# Varying a nanobody against a glycosyl hydrolase family 31 C-terminal domain protein

The target is a vertebrate protein containing a glycosyl hydrolase family 31 C-terminal domain, and the sequence used here may be just one domain of it.

Target sequence: MQFSIPPWLYDKEVVEIAQKFTELHESLVAPLLLELAGEVTDTGDPIIRPIWWISPRDAATHRIDSQFLIGDTLMVAPVLEMGKQERDVYLPAGKWRSYKGELFEKTPVLLTDYPVDLDEVAYFLWVS

Starting nanobody (VHH): EVQLLESGGGEVQPGGSLRLSCAASGFTGITLMESWYRQAPGKQREWVSVIDLDGYTEYAESVKGRFTISRDNAKNTLYLQMSSLRAEDTAVYYCTSVELHRDYGGYLGDYWGQGTLVTVKP

Modelled complex:
């Protein structure tokens, strides 16, 4: 990684991916966005966060700029390379349910070559 | 209390078909997703399929083209239509549900049924 900083919060590609993700999963995301929008005015916490936000002492999360959080509980892991149908996904400590309904309990873990359907944006819901 | 009850399991010949049902009751929130899992004797549970509240579906590679997940909202019942069954499909099949709070989108619960046995005779 040759970035001096990872300003992914302002990256046009991240915004476009977040918009696509929201359109694909509106029933999940819209209520969460409304709640988080209220929190921005109260606390200043951003809606879209880097994954170290929930695991700041986990050094592996500090280098990851291709995954992001919406709030504290919804982690988004888009495939960034055109035509690819897999990516590595890091899950910090916790129990996570994937958008496929898979449960991951043995965390932290790196999921290597995690398959993602073409035209889908993978997500993982923190469930405990 | 949320309850999930599977039915429709039984014995079938290779190449045969079965339809599993999962009747759900006691929900107080929004069902985000419903899934089928299975566990063969001596093996770990494996994910089979999912359907979410937006109609997205996906299948494990081992069952693609042979199994179809669907939902009847009026009956609050999840289905798994299984066809072209093979000996390796023999397992206890479980349905699961992830529930969210209606107003806040936060996690409410992750519920599992008791399972129904499917046996495909060798």
């Amino acid at each position: 990684m040759q970035f001096s900083i990872p300003p992914w919060l302002y990256d046009k590609e991240v915004v476009e991916i977040a918009q696509k993700f929201t359109e694909l999963h509106e029933s999940l995301v819209a209520p969460l966005l409304l709640e988080l929008a209220g929190e921005v005015t109260d606390t200043g916490d951003p809606i879209i966060r880097p994954i170290w936000w929930i695991s700041p002492r986990d050094a592996a999360t500090h280098r990851i700029d291709s995954q992001f959080l919406i709030g504290d509980t919804l982690m988004v892991a888009p495939v960034l390379e055109m035509g690819k149908q897999e990516r590595d996904v890091y899950l910090p400590a916790g129990k996570w349910r994937s958008y496929k309904g898979e449960l991951f309990e043995k965390t932290p873990v790196l999921l290597t070559d995690y398959p993602v359907d073409l035209d889908e944006v993978a997500y993982f819901l923190w469930v405990s | 209390e949320v309850q999930l009850l599977e039915s429709g399991g039984g014995e079938v010949q290779p190449g045969g078909s079965l339809r599993l049902s999962c009747a759900a009751s006691g929900f107080t929130g929004i069902t985000l997703m419903e899934s089928w899992y299975r566990q063969a004797p001596g093996k770990q549970r494996e994910w089979v399929s999912v359907i979410d509240l937006d109609g997205y579906t996906e299948y494990a590679e081992s069952v693609k083209g042979r199994f179809t997940i669907s939902r009847d909202n009026a009956k609050n019942t999840l289905y798994l239509q299984m066809s072209s069954l093979r000996a390796e499909d023999t397992a206890v099949y479980y349905c699961t549900s992830v529930e969210l709070h209606r107003d806040y989108g936060g996690y409410l619960g992750d519920y599992w049924g008791q399972g129904t046995l499917v046996t495909v005779k060798p």

The site combines a largely helical stretch of the target, from L24 to E35, with strands and loops around K95 to L103 and E120 to S128. It mixes hydrophobic side chains with charges of both signs.

Residues are numbered sequentially along each chain, not by an antibody scheme. All structures and outcomes here come from computation, with nothing measured at the bench. Each mutant is made from, and compared with, the best design so far, called the template.

1. L53I, in CDR2, outperforms the starting design in silico and becomes the template. Leucine and isoleucine both rest against target S27, so the contacts do not explain the gain. Isoleucine branches closer to the backbone, which may suit the shape of this loop.

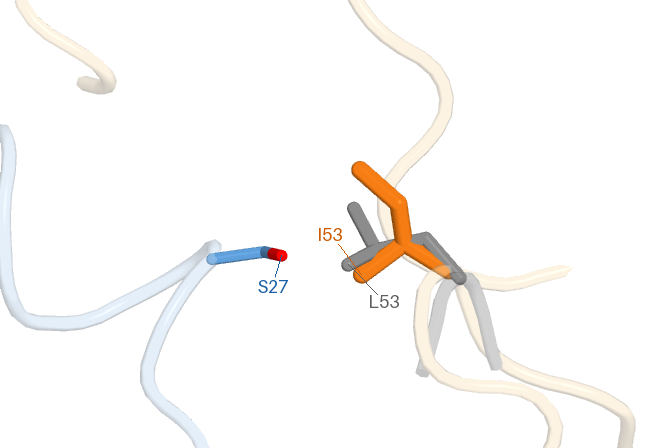
L53I beside target S27, with the old side chain in gray, the new one in orange and the target in blue. These views use one predicted model apiece and draw its polar contacts as dashes; the description keeps to bonds found in a majority of the models.

2. E58R, also in CDR2, leaves predicted binding about the same and is not kept. The glutamate lies against target K100, near the like charge of D117, whereas arginine forms a salt bridge with target E120 and leans on Y99. Binder Y56 loses its own contact with target Y99, which may offset the better charge pairing.

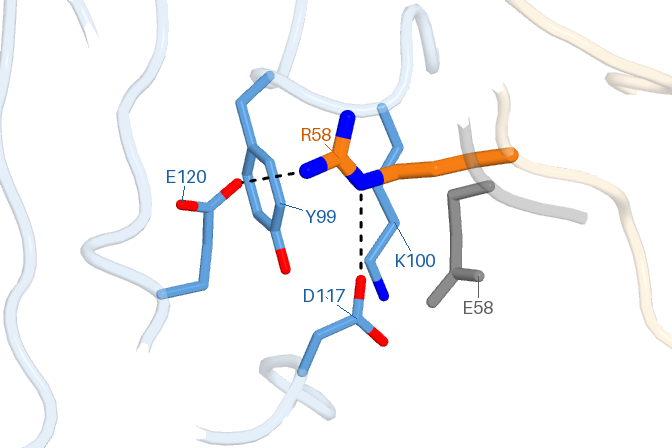
E58R with target Y99, K100, D117 and E120.

3. D110N, in CDR3, is predicted to weaken binding sharply. The aspartate forms a salt bridge with target R97, and with asparagine the nanobody cannot be placed reliably. Since the two side chains are almost the same size, the lost charge is the likely cause.

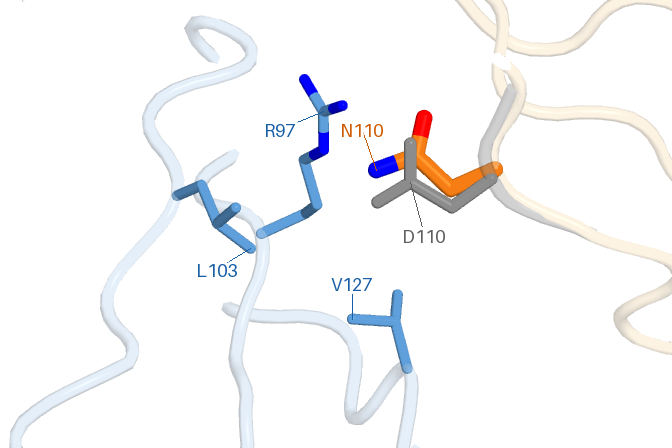
D110N laid onto the template's pose, with target R97, L103 and V127.

4. M33L, in CDR1, underperforms by a wide margin in silico. Methionine nestles against target Y99 and Y123, while the mutant yields no trustworthy complex. A flexible, unbranched chain may fit between these rings in a way that forked leucine cannot.

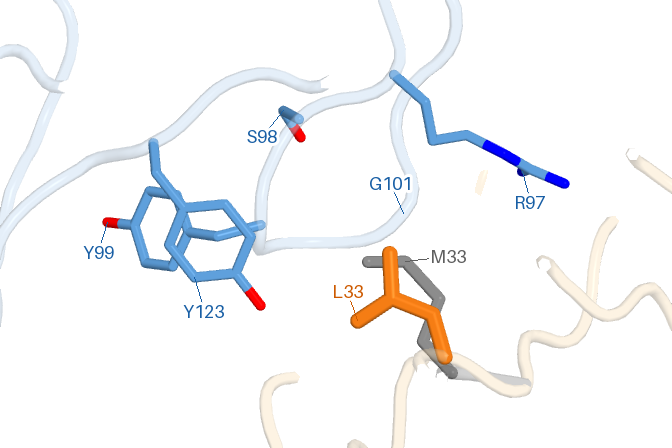
M33L with target R97, S98, Y99, G101 and Y123.

5. Y104F, in CDR3, is predicted to strengthen binding greatly, making this mutant the template. The tyrosine touches target E35, but phenylalanine has no lasting partner. Elsewhere, binder I30 and I53 gain contacts with target P31 and L28 respectively, and binder D52 forms a hydrogen bond with target Y123, while binder Y107 lets go of target V127. Removing the hydroxyl seems to act indirectly, perhaps letting CDR1 and CDR2 settle closer to the target.

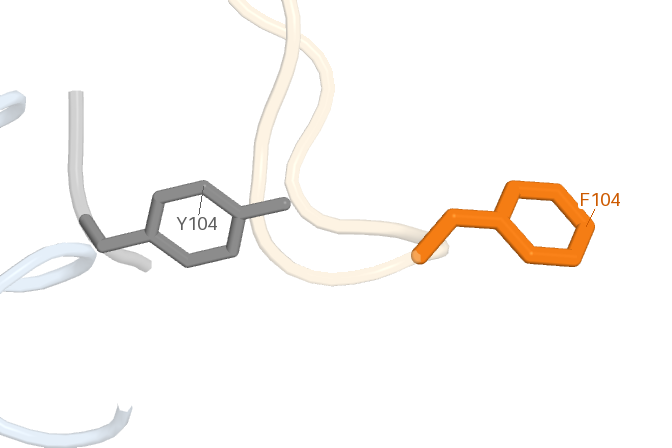
Y104F with the old binder laid onto the new pose and no target residue near enough to draw.

6. S35Y, in CDR1, falls far short of the template in silico. Serine only grazes target R97 and G101, and the tyrosine mutant has no dependable binding arrangement. There is probably too little room here for a ring.

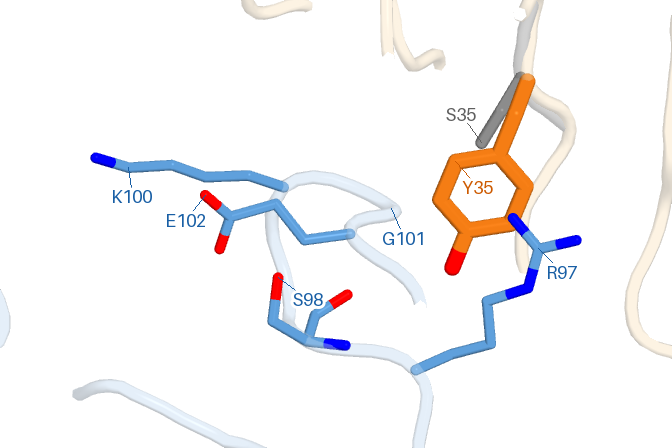
S35Y laid onto the template's pose, with target R97, S98, K100, G101 and E102.

7. With T31V, in CDR1, predicted binding is much weaker. Neither residue holds a steady contact with the target, so there is no direct explanation. The changes lie elsewhere: binder D52, I53 and D54 lose contacts with target Y123, L28 and H25 respectively, while binder F104 and Y107 meet target E35 and V127. This resembles a partial reversal of the shift that came with Y104F.

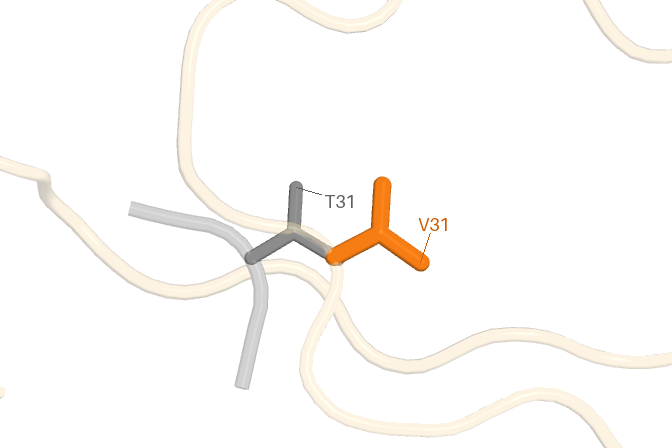
T31V, with no target residue close enough to draw.

8. S35K heavily underperforms the template in silico. Serine's light touch on target R97 and G101 gives way to a complex too uncertain to interpret. Lysine would bring a positive charge near target R97, but neutral tyrosine also fares badly, so bulk is the simpler inference.

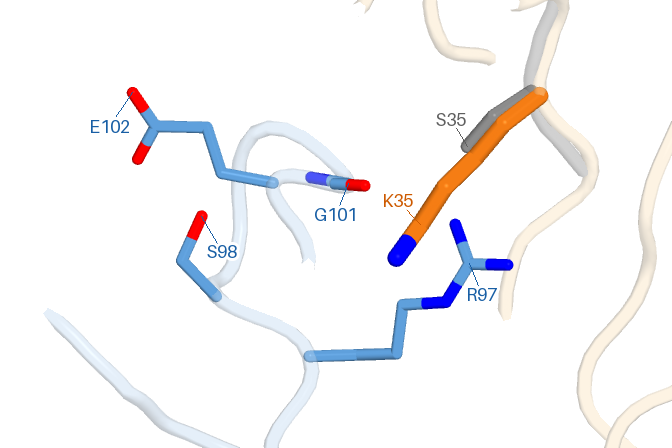
S35K laid onto the template's pose, with target R97, S98, G101 and E102.

9. D54Y, in CDR2, is predicted to weaken binding severely. The aspartate sits against target H25 and S27, making hydrogen bonds to the S27 side chain and the backbone of S27 and L28. No convincing placement emerges with tyrosine. A short carboxylate suits the exposed backbone near the start of a helix, and a large ring probably cannot reproduce that fit.

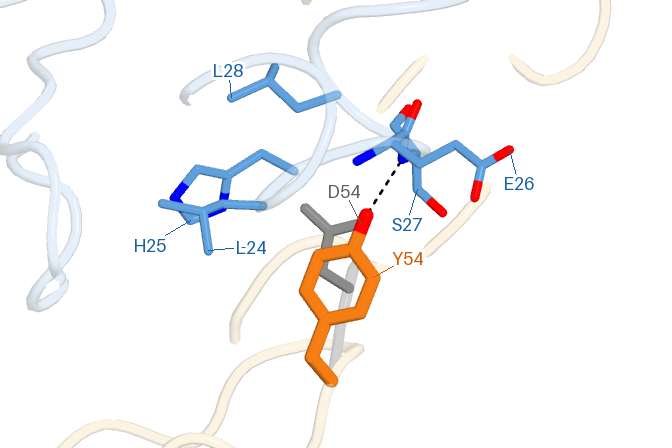
D54Y with target L24, H25, E26, S27 and L28.

10. Y56R, in CDR2, underperforms badly in silico. Tyrosine lies against target Y99 and E120 and hydrogen-bonds to D117. Arginine instead bonds to target H25 and the L24 backbone and forms a salt bridge with E120. Meanwhile, binder I30, D52 and D54 lose contacts with target P31, Y123 and H25 respectively, suggesting that the new polar pairings come at the expense of the wider fit.

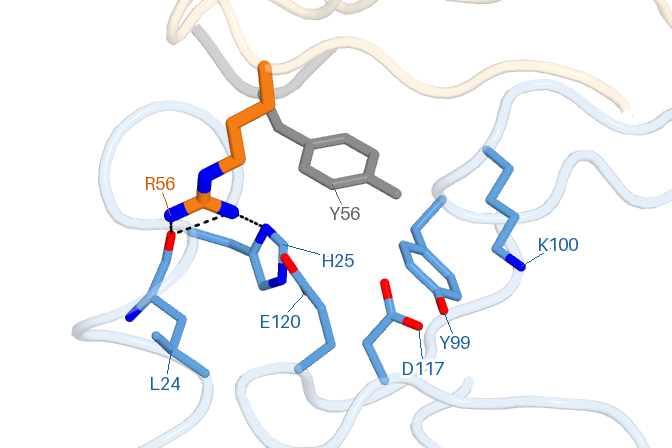
Y56R with target L24, H25, Y99, K100, D117 and E120.

11. E58R and the CDR3 replacement G109D together outperform the template in silico, and both are carried forward. Arginine removes the like charge near target D117, lies against Y99 and K100, and pairs with E120. The new aspartate just brushes target S128, where glycine had no stable contact. Binder Y56 also moves from target Y99 to H25 and the L24 backbone. E58R alone was neutral on an earlier template and G109D is untested alone, so neither can take sole credit.

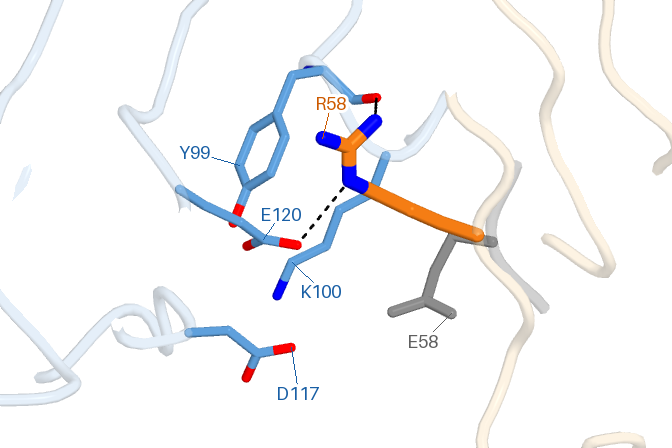
E58R with target Y99, K100, D117 and E120.

12. D110Y is predicted to weaken binding. In this template, the aspartate forms salt bridges with both target K95 and R97 and touches V127. Tyrosine stays against target K95 and V127, adds L103 and hydrogen-bonds to E105, but both salt bridges go, and binder T96 no longer rests on target R97. The added surface apparently does not repay the lost charge.

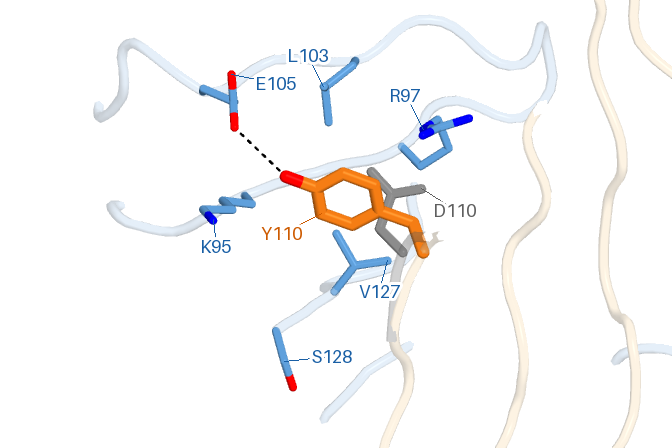
D110Y with target K95, R97, L103, E105, V127 and S128.

13. D110W underperforms in silico by a large margin. Tryptophan contacts target L103 and V127 but offers neither aspartate's salt bridges nor tyrosine's bond to E105. Binder W47 and T96 also lose their packing against target E102 and R97. Small or large, each neutral replacement tried here does worse, which points to a need for negative charge.

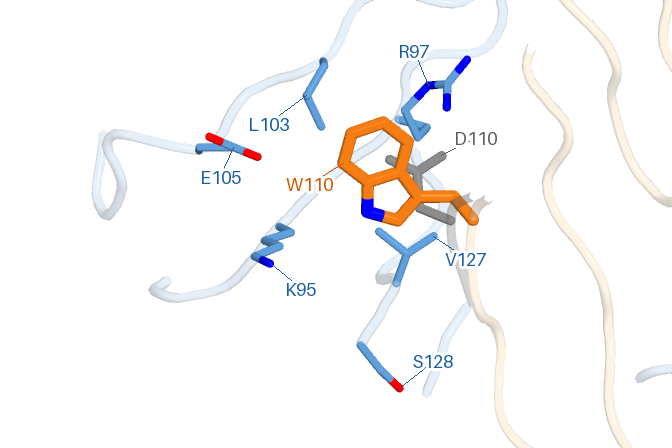
D110W with target K95, R97, L103, E105, V127 and S128.

14. Combining M33F with D54L gives much weaker predicted binding. Phenylalanine leaves methionine's partners, target Y99 and Y123, for R97, G101 and L125. Leucine touches target E23 and S27 but loses the aspartate's hydrogen bonds, which in this template also reach the target's E26 backbone. Binder D52, I53 and Y56 lose contacts too. Either replacement could be responsible, or both.

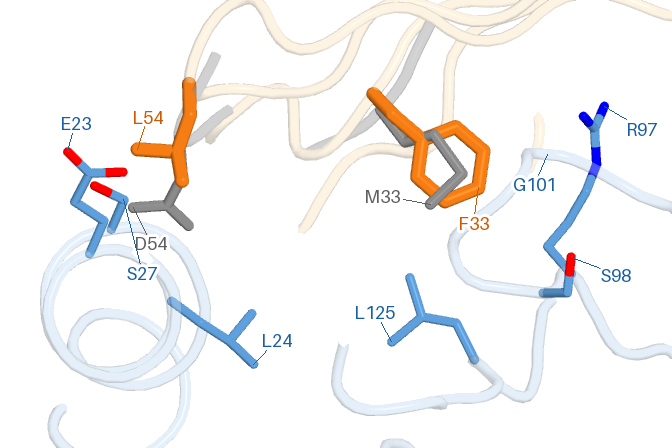
M33F and D54L with target E23, L24, S27, R97, S98, G101 and L125.

15. D54Y paired with V98F, in CDR3, greatly underperforms in silico. In the template, the aspartate bonds to the target helix and the valine fits against target R97 and V127, but the mutant's position is unresolved. D54Y was already very costly alone, so this says little about V98F beyond showing no rescue.

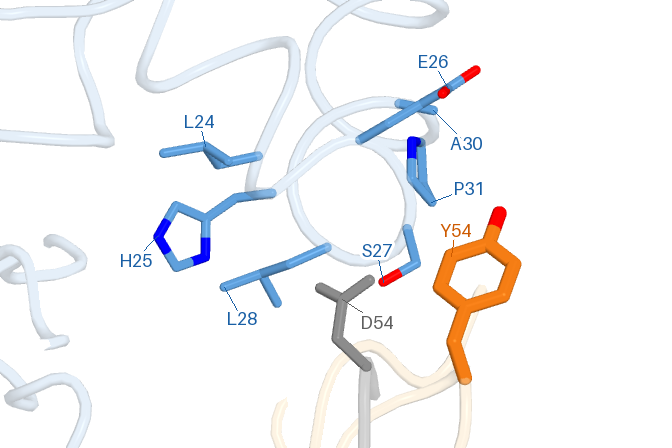
D54Y with target L24, H25, E26, S27, L28, A30 and P31.

16. The pair D54Q and Y56F is predicted to weaken binding. Glutamine still touches target H25 and S27 and bonds to the backbone of L24, E26 and S27, but lacks aspartate's bonds to the L28 backbone and S27 side chain. Phenylalanine gives up tyrosine's hold on target L24 and H25 and only skims E120. The bond from binder D52 to target Y123 also disappears. Keeping a polar residue at binder position 54 may limit the damage, although the two effects cannot be separated.

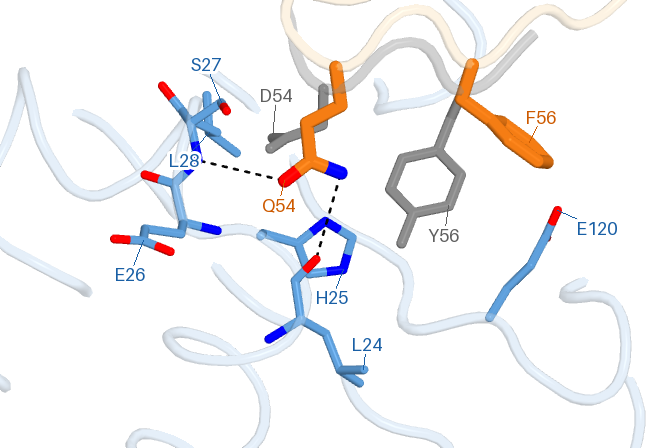
D54Q and Y56F with target L24, H25, E26, S27, L28 and E120.

17. T31V, repeated on the current template, makes no appreciable difference in silico and is not kept. Again, neither residue engages the target steadily, but this time the other contacts hold. The contrast with mutant 7 suggests that the effect depends on the surrounding sequence, which now includes E58R and G109D.

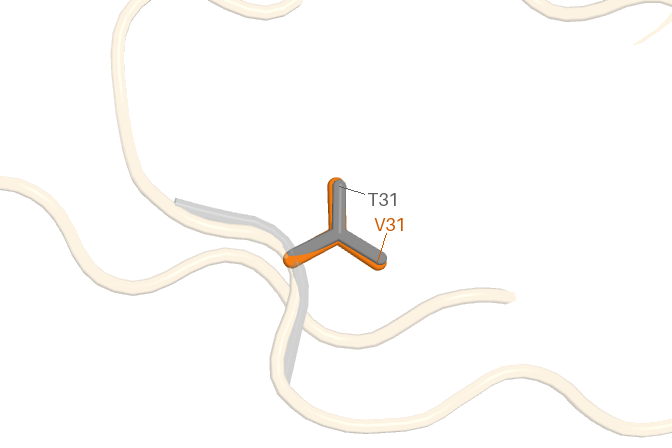
T31V, with no target residue within drawing range.

The best design is mutant 11, carrying L53I, E58R, Y104F and G109D. It far outperforms the starting nanobody in silico, and its interface is predicted with confidence.

Final sequence: EVQLLESGGGEVQPGGSLRLSCAASGFTGITLMESWYRQAPGKQREWVSVIDIDGYTRYAESVKGRFTISRDNAKNTLYLQMSSLRAEDTAVYYCTSVELHRDFGGYLDDYWGQGTLVTVKP

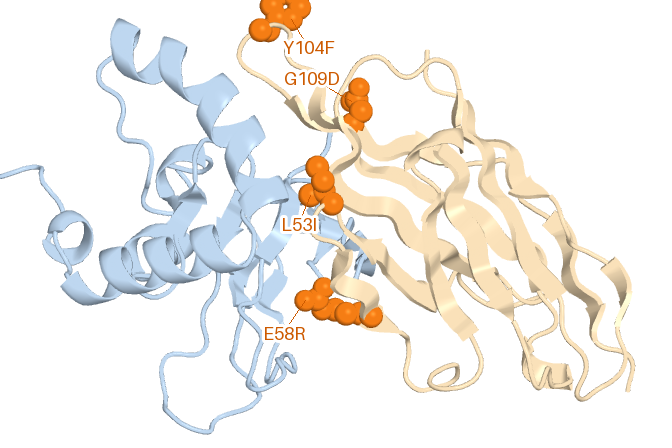
The final complex, with the target in pale blue, the binder in pale orange and side chains that differ from the start as orange spheres.

The predictions favor a binder with aspartate at two positions: D54 to hydrogen-bond to the target helix at E26 to L28, and D110 to pair with target K95 and R97. They also favor flexible methionine at binder position 33, against target Y99 and Y123, and a small residue such as serine at binder position 35.

In CDR2, the preferred model has D52 bonding to target Y123, isoleucine at 53 against target S27 and L28, and tyrosine at 56 reaching target L24 and H25. Binder R58 pairs with target E120 and is favored together with binder D109. At binder position 104, phenylalanine is preferred to tyrosine despite making no steady contact. Framework residues Y37 and W47 bond to the target backbone between K100 and L103, and binder L108 to target S128, though none of these is varied.

The predictions argue against neutralizing binder D110, putting a large ring at 54, enlarging 35, or using leucine at 33 or arginine at 56. T31V offers nothing at best. They also caution against judging a replacement by its own new contacts, since the rest of the interface can shift with it.